The target is a 3-oxoacyl-[acyl-carrier-protein] reductase from a Sordariomycetes fungus, or possibly one domain of it. Its binding site is an exposed β-strand, flanked by helices with hydrophobic side chains and some charged residues at the rim.

Target sequence: MQTVPENFTKIEQDLAGKLAIVTGSSRGIGREIAIHLASRGANIIGTCATPSSLSKFESLKAEVEALYAKAGQAHSPSIIGIVAPLTQPQEYTANIVAAVKKAGGTVNILVQNAAIVELSPIGMIEEQDVERMLTANIAASVLLVQCLLSYFSPDSRIINISSEGARDPSPLTCAYLRLLYAHSLDNTLD

Starting binder, a 66-residue minibinder: MKPKRRIIIVNIVEDDVEDDDGDPRFRVSIEVVTDDGVTDEVIDVENKDAALRVILEFLQDLLKKN

The predicted pose of the binder on its target:
Amino acid sequence: MQTVPENFTKIEQDLAGKLAIVTGSSRGIGREIAIHLASRGANIIGTCATPSSLSKFESLKAEVEALYAKAGQAHSPSIIGIVAPLTQPQEYTANIVAAVKKAGGTVNILVQNAAIVELSPIGMIEEQDVERMLTANIAASVLLVQCLLSYFSPDSRIINISSEGARDPSPLTCAYLRLLYAHSLDNTLD
Amino acid sequence: MKPKRRIIIVNIVEDDVEDDDGDPRFRVSIEVVTDDGVTDEVIDVENKDAALRVILEFLQDLLKKN
Repeated sequence: MQTVPENFTKIEQDLAGKLAIVTGSSRGIGREIAIHLASRGANIIGTCATPSSLSKFESLKAEVEALYAKAGQAHSPSIIGIVAPLTQPQEYTANIVAAVKKAGGTVNILVQNAAIVELSPIGMIEEQDVERMLTANIAASVLLVQCLLSYFSPDSRIINISSEGARDPSPLTCAYLRLLYAHSLDNTLD
Repeated sequence: MKPKRRIIIVNIVEDDVEDDDGDPRFRVSIEVVTDDGVTDEVIDVENKDAALRVILEFLQDLLKKN
């Protein structure tokens, strides 16, 4: 009797019971990452910038439910969309932390995909546009990781994604995240 | 000793800026920061679907190990 390949009949559930936050996940790469993680069993907290985008998480949830139904699996992970505006770091972090607390207080995966891109021609760039982009694309992501440090488990993963056409601020974000990571190690050695 | 908290920081960058020859480019730059140090890879791909595929394949392998 020939064996059937293991992946023929089931979605591999290696993330069952895990919680993943995917920021900026109502569309684009963030949405596809959220679906991927959910297909492996992860519960999802997704963010969007405005209430008008919340309905996109209903279609994301339906897509995940359809994947599970096709695999013959009756239960799918939780998909929850929240509004978390990247340009308001205090509201951004507070809304995400509140959702984490409601979901049980442990974050296994953080995907930072949310970003804003505001392009002005050379000579027309205004200071407040630059400040808004730095606040949204650098400060909010660093502050979110800081706010979530006590909610991470030892094997948690932070994934930062930059998918915009503007110059990538990732080196600054990475530098600050490395500092926060070093601080976390110091606290665990006490 | 207490178990150490392991936070792996993966910085995945997609860039759609064309190169000097006019060919479209999407760059997936992956930087993994662990207790053991930093590793990085840069992968240039033709389009956004290929970039997504590289990202998802990396996440498949990374998240499976722990």

The binder lays its first strand along target residues R157 to S162 and rests its helix against target E32, I33, H36 and R40. All structures and effects here come from computer prediction, and none has been confirmed by experiment. Each candidate is made from, and compared with, the best design so far, called the incumbent.

Q: With V10M, N11K and Q60L, is the binder predicted to hold the target as well as before?

A: No, less well. In the incumbent's first strand, V10 touches target I159 and pairs with the N160 backbone, while N11 hydrogen-bonds to target S170. The binder's helical Q60 meets target R40. The candidate has no reliable placement, and the loss cannot be assigned to any one change.

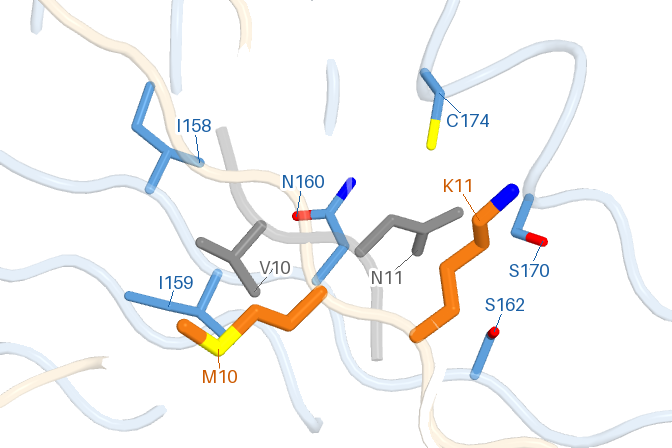
V10M and N11K near target I159, N160 and S170, with old side chains gray, new ones orange and target residues blue. These views use one predicted model apiece and draw its polar contacts as dashes; the text goes by what most predictions agree on, which may be fewer bonds.

Q: Should N11S be avoided?

A: Not necessarily; it is predicted to be neutral. This strand position trades its hydrogen bond to target S170 for one to S162, and binder L63 loses touch with target L15. A smaller polar side chain apparently serves here too. The incumbent stays.

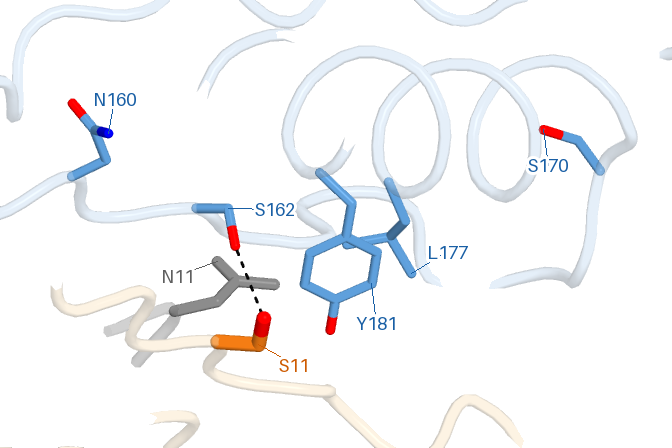
N11S with target N160, S162 and S170.

Q: Is predicted binding gained or reduced with I12W, V38E and L56I?

A: Reduced. Binder I12 pairs with the backbone of target N160 and S162, V38 in the third strand grazes target R178, and helical L56 rests on target I33 and H36. The candidate cannot be docked with confidence. Tryptophan may crowd the paired strands, but either other change could be responsible.

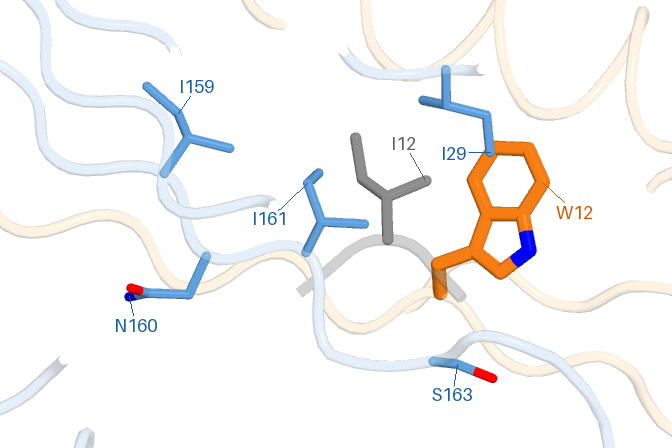
I12W with target I29, N160 and I161.

Q: Suppose V13L, E31H and L62M were introduced. What would happen to predicted binding?

A: Probably little change. In the first strand, V13 only brushes target S162, whereas leucine reaches target D168. In the second, histidine gives up E31's salt bridge to target R178. In the helix, methionine loosens L62's contact with target R157, which binder R6 now meets despite their like charges. The salt bridge looks dispensable, unless gains mask its loss. The incumbent stays.

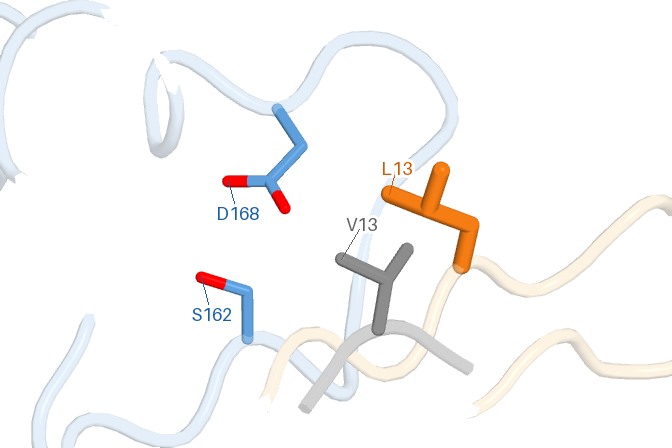
V13L with target S162 and D168.

Q: How should L56Y rank against the incumbent in predicted binding?

A: Below it. Leucine on the binder's helix nestles against target I33 and H36, and tyrosine alone is enough to leave the complex without a dependable pose. The likely reason is that this space cannot take a large, rigid ring with a polar tip.

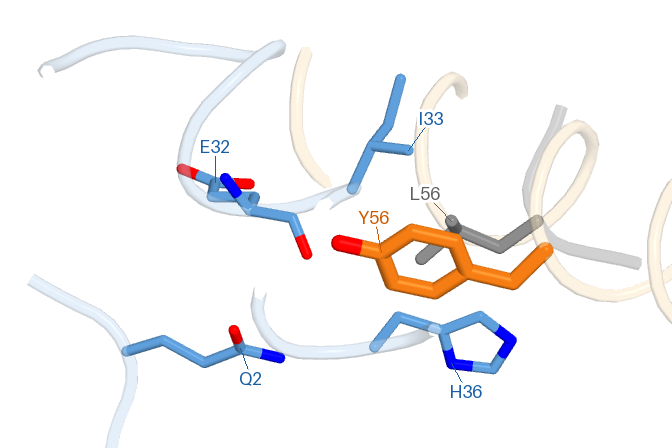
L56Y with target E32, I33 and H36.

Q: Does the model keep the binder's hold with I12F, E31Q and D35E?

A: Yes, just as well. Phenylalanine in the first strand reaches target I29 and keeps the backbone bond to S162, though not to N160. Glutamine drops the salt bridge to target R178, and the longer glutamate at loop position 35 settles against target Y181. So position 12 can accept a ring, at least in this company. Nothing is carried forward.

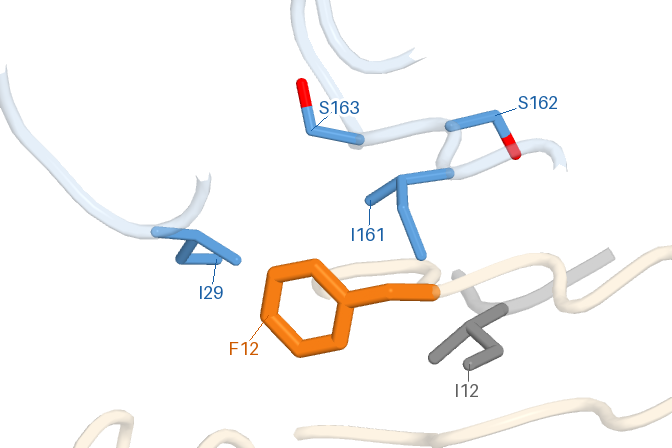
I12F with target I29, I161 and S162.

Q: Should R5M, V17I and V33I be avoided?

A: Not necessarily; the predicted effect is neutral. In the binder's opening loop, R5 skims the target, while methionine finds hydrophobic partners in target L149 and F152. Strand position 17 has no lasting contact either way, and strand position 33 keeps touching target R178. The new contacts bring no net benefit, so the incumbent stands.

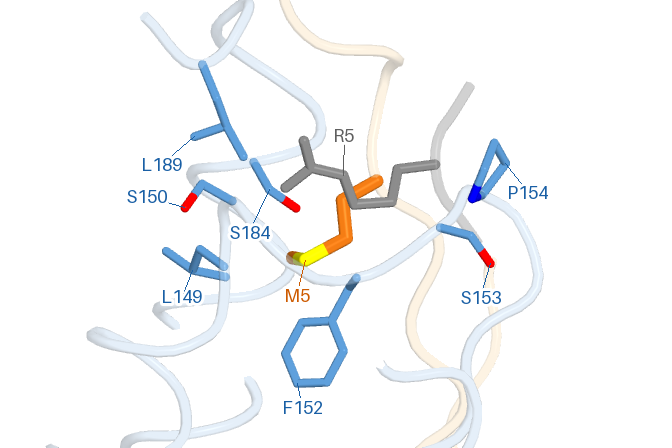
R5M with target L149, F152 and P154.

Q: Is binding expected to be gained or reduced with T34V, I55Y and L63D?

A: Reduced. Binder T34, in the second strand, grazes target Y181, and helical I55 grazes target I33. Further along the helix, L63 lies against target L15, I109 and R157. No trustworthy pose emerges for the candidate. Burying aspartate among hydrophobic groups could be costly, as could the bulk of tyrosine, but neither is tested alone.

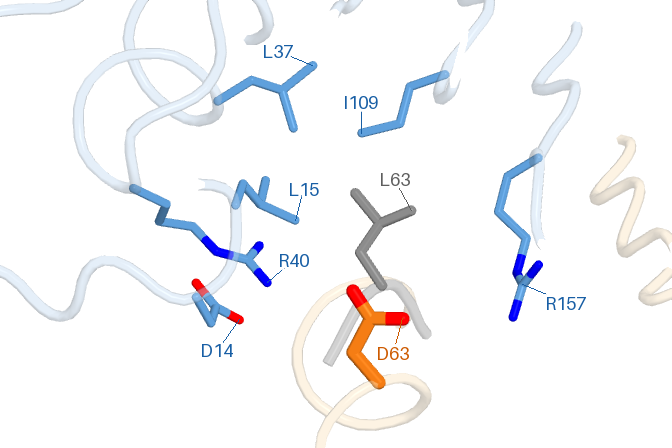
L63D with target L15, R40, I109 and R157.

Q: Suppose L59I were introduced. What would the model expect?

A: Binding would likely improve. Both side chains sit on the binder's helix against target I33 and I159. The new contacts appear elsewhere: the backbone of binder R6 bonds to target R157, binder I7 meets target S156, and binder I9 meets target Y181. Branching nearer the backbone may subtly reseat the binder. L59I joins the incumbent.

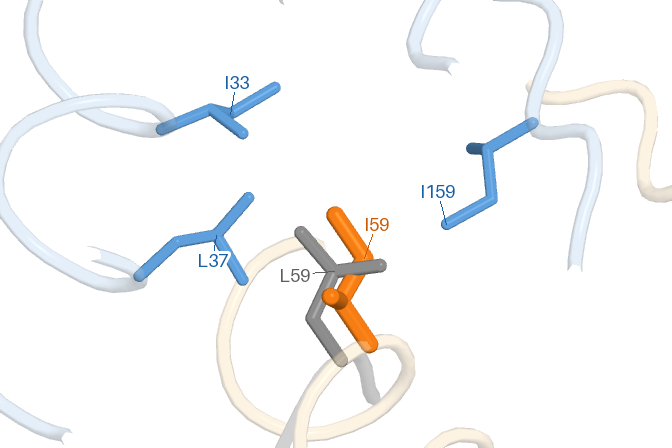
L59I with target I33, L37 and I159.

Q: Where should Q60Y rank in predicted binding?

A: Below the incumbent. Glutamine on the helix leans on target R40. Tyrosine keeps that partner and adds contact with target H36 and a hydrogen bond to target E12. However, the binder's R6 bond to target R157 and I7 contact with target S156 disappear. A local gain may come at the expense of the fit elsewhere.

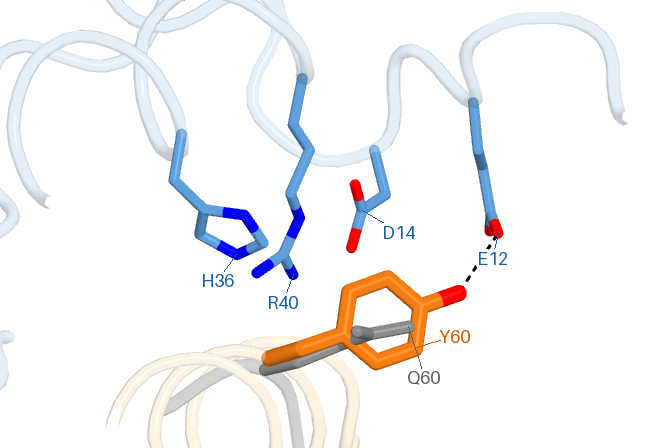
Q60Y with target E12, H36 and R40.

Q: With K2M, is the binder predicted to hold on as well as before?

A: Yes, just as well. Neither lysine nor methionine at the binder's N-terminal tip keeps a stable contact with the target, which probably explains the indifference. The incumbent keeps K2.

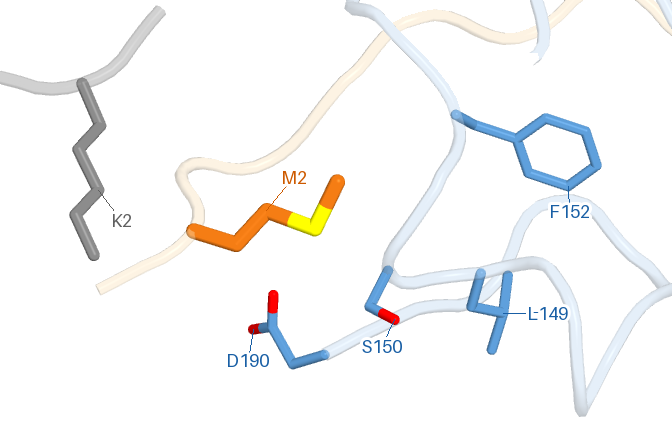
K2M with target L149, F152 and D190.

Q: Should K4H be avoided?

A: Not necessarily; it is modelled as neutral. Lysine in the opening loop brushes target P154, while the histidine variant makes a backbone hydrogen bond to target R157. Meanwhile binder I7 and I9 lose target S156 and Y181 respectively, and binder R6 nears the like-charged R157. These shifts seem to cancel, and K4 stays.

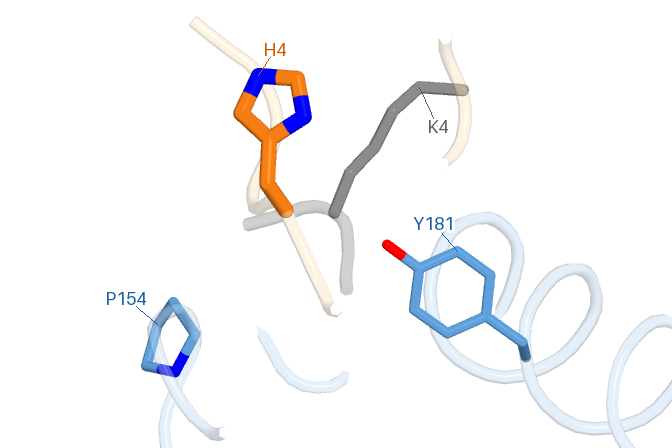
K4H with target P154 and Y181.

Q: Is predicted binding gained or reduced with I8A?

A: Reduced. Isoleucine in the first strand lies against target R157 and pairs with the I158 backbone. Alanine still pairs, now with target N160 too, but loses the side-chain contact. The pose shifts, and binder I7 leaves target S156 and I158. A larger, β-branched residue probably helps hold this strand in place.

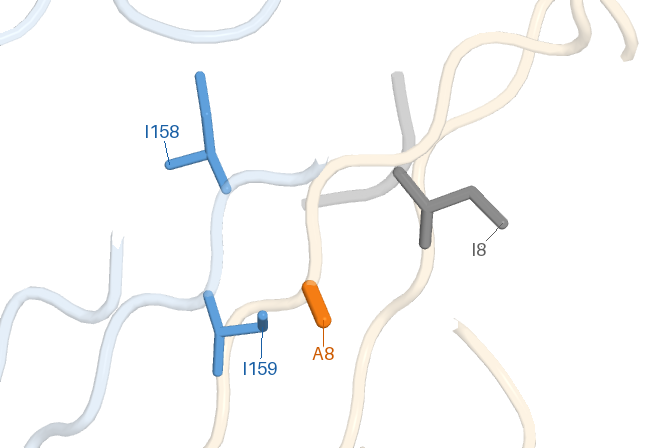
I8A with target I158 and I159.

Q: Suppose E14I were introduced. What would happen to predicted binding?

A: It would likely improve by a large margin. Both residues, in the first strand, pair with the backbone of target S162 and E164 and touch S163. The only addition is a backbone bond between binder I8 and target S156, so contacts hardly explain the size of the gain. Isoleucine favors strands and removes a negative charge near target E164, either of which may help. E14I is carried forward.

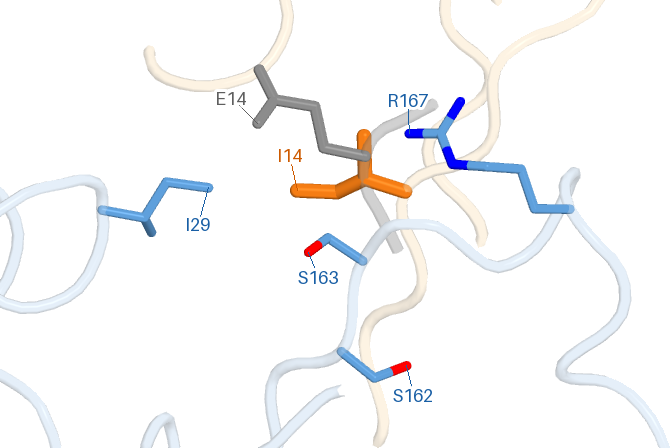
E14I with target I29, S162 and S163.

Q: How should a candidate with R5M, Q60Y and L63T rank in predicted binding?

A: Above the incumbent. In the opening loop, methionine gives up R5's hydrogen bond to the target L149 backbone and makes only glancing contacts. On the helix, Y60 again bonds to target E12 and lies against H36 and R40. T63 leaves target L15 and R157, keeps I109 and hydrogen-bonds to R40. Binder I7, I9 and V13 gain contacts with target P154, L177 and P169 respectively, while binder R6 loses its bond to target R157.

Q60Y alone was unfavorable in an earlier incumbent, so context may matter, perhaps through the smaller, polar T63 a turn away. No single change can take the credit, and all three are kept.

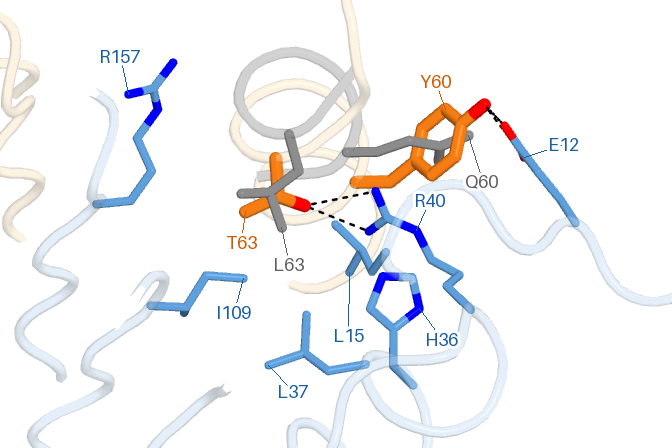
L63T and Q60Y with target E12, H36, R40 and I109.

Q: With I8T, D15R and R25K, is the hold predicted to be as good as before?

A: Yes, just as good. Threonine preserves the strand's backbone bonds to target S156 and I158 and its contact with R157. Unlike alanine it is β-branched, suggesting that shape counts for more than hydrophobicity here. Binder R15, further along the strand, merely grazes target A166, and position 25 in the second strand stays out of steady contact. The incumbent is unchanged.

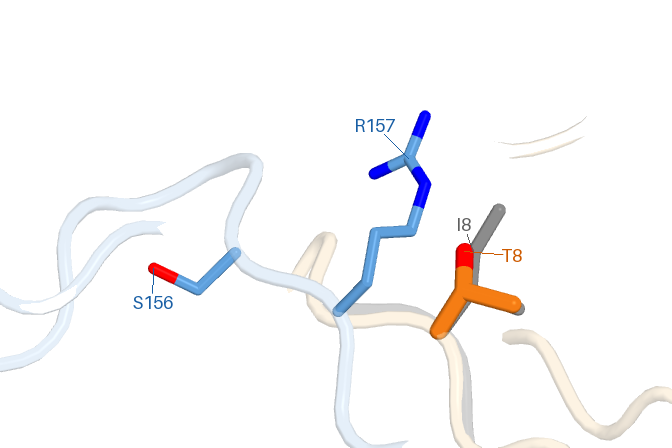
I8T with target S156 and R157.

The best design overall carries R5M, E14I, L59I, Q60Y and L63T. Its interface is modelled with confidence, and it is predicted to bind far better than the start.

Final sequence: MKPKMRIIIVNIVIDDVEDDDGDPRFRVSIEVVTDDGVTDEVIDVENKDAALRVILEFIYDLTKKN

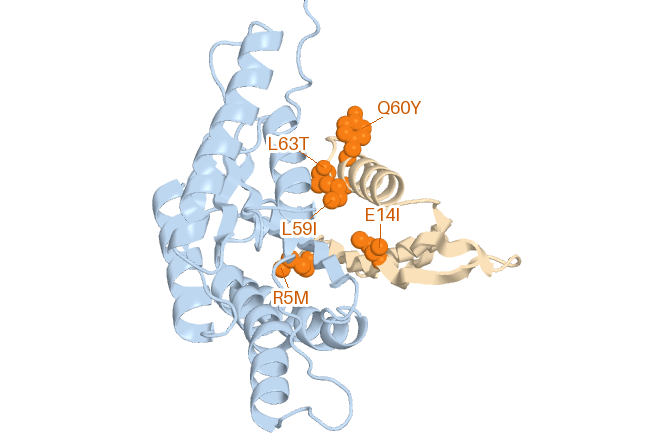
The whole final complex, with the target pale blue, the binder pale orange and side chains that differ from the start as orange spheres.

The predictions favor a binder strand whose positions 8, 10, 12 and 14 pair with the target backbone from S156 to S162. They prefer a β-branched residue at 8 and isoleucine over glutamate at 14. Hydrophobic binder residues at 7 and 9 cover target F152, I158, Y176, L177 and L180, while a compact polar residue at 11 supplies hydrogen bonding.

On the binder's helix, they favor aliphatic side chains at 52, 55, 56 and 59 against target I29, I33, H36 and I159, especially leucine at 56 and isoleucine at 59. Y60 and T63 suit the charged rim at target E12 and R40, though that support comes only from their combination with M5.

The predictions argue against tyrosine at binder position 56, alanine at 8, and Q60Y without its accompanying changes. M10, K11, W12, Y55 and D63 are among the suspects from unfavorable combinations, but none is isolated. The binder's N-terminal tip and its starting salt bridge to target R178 appear to matter little.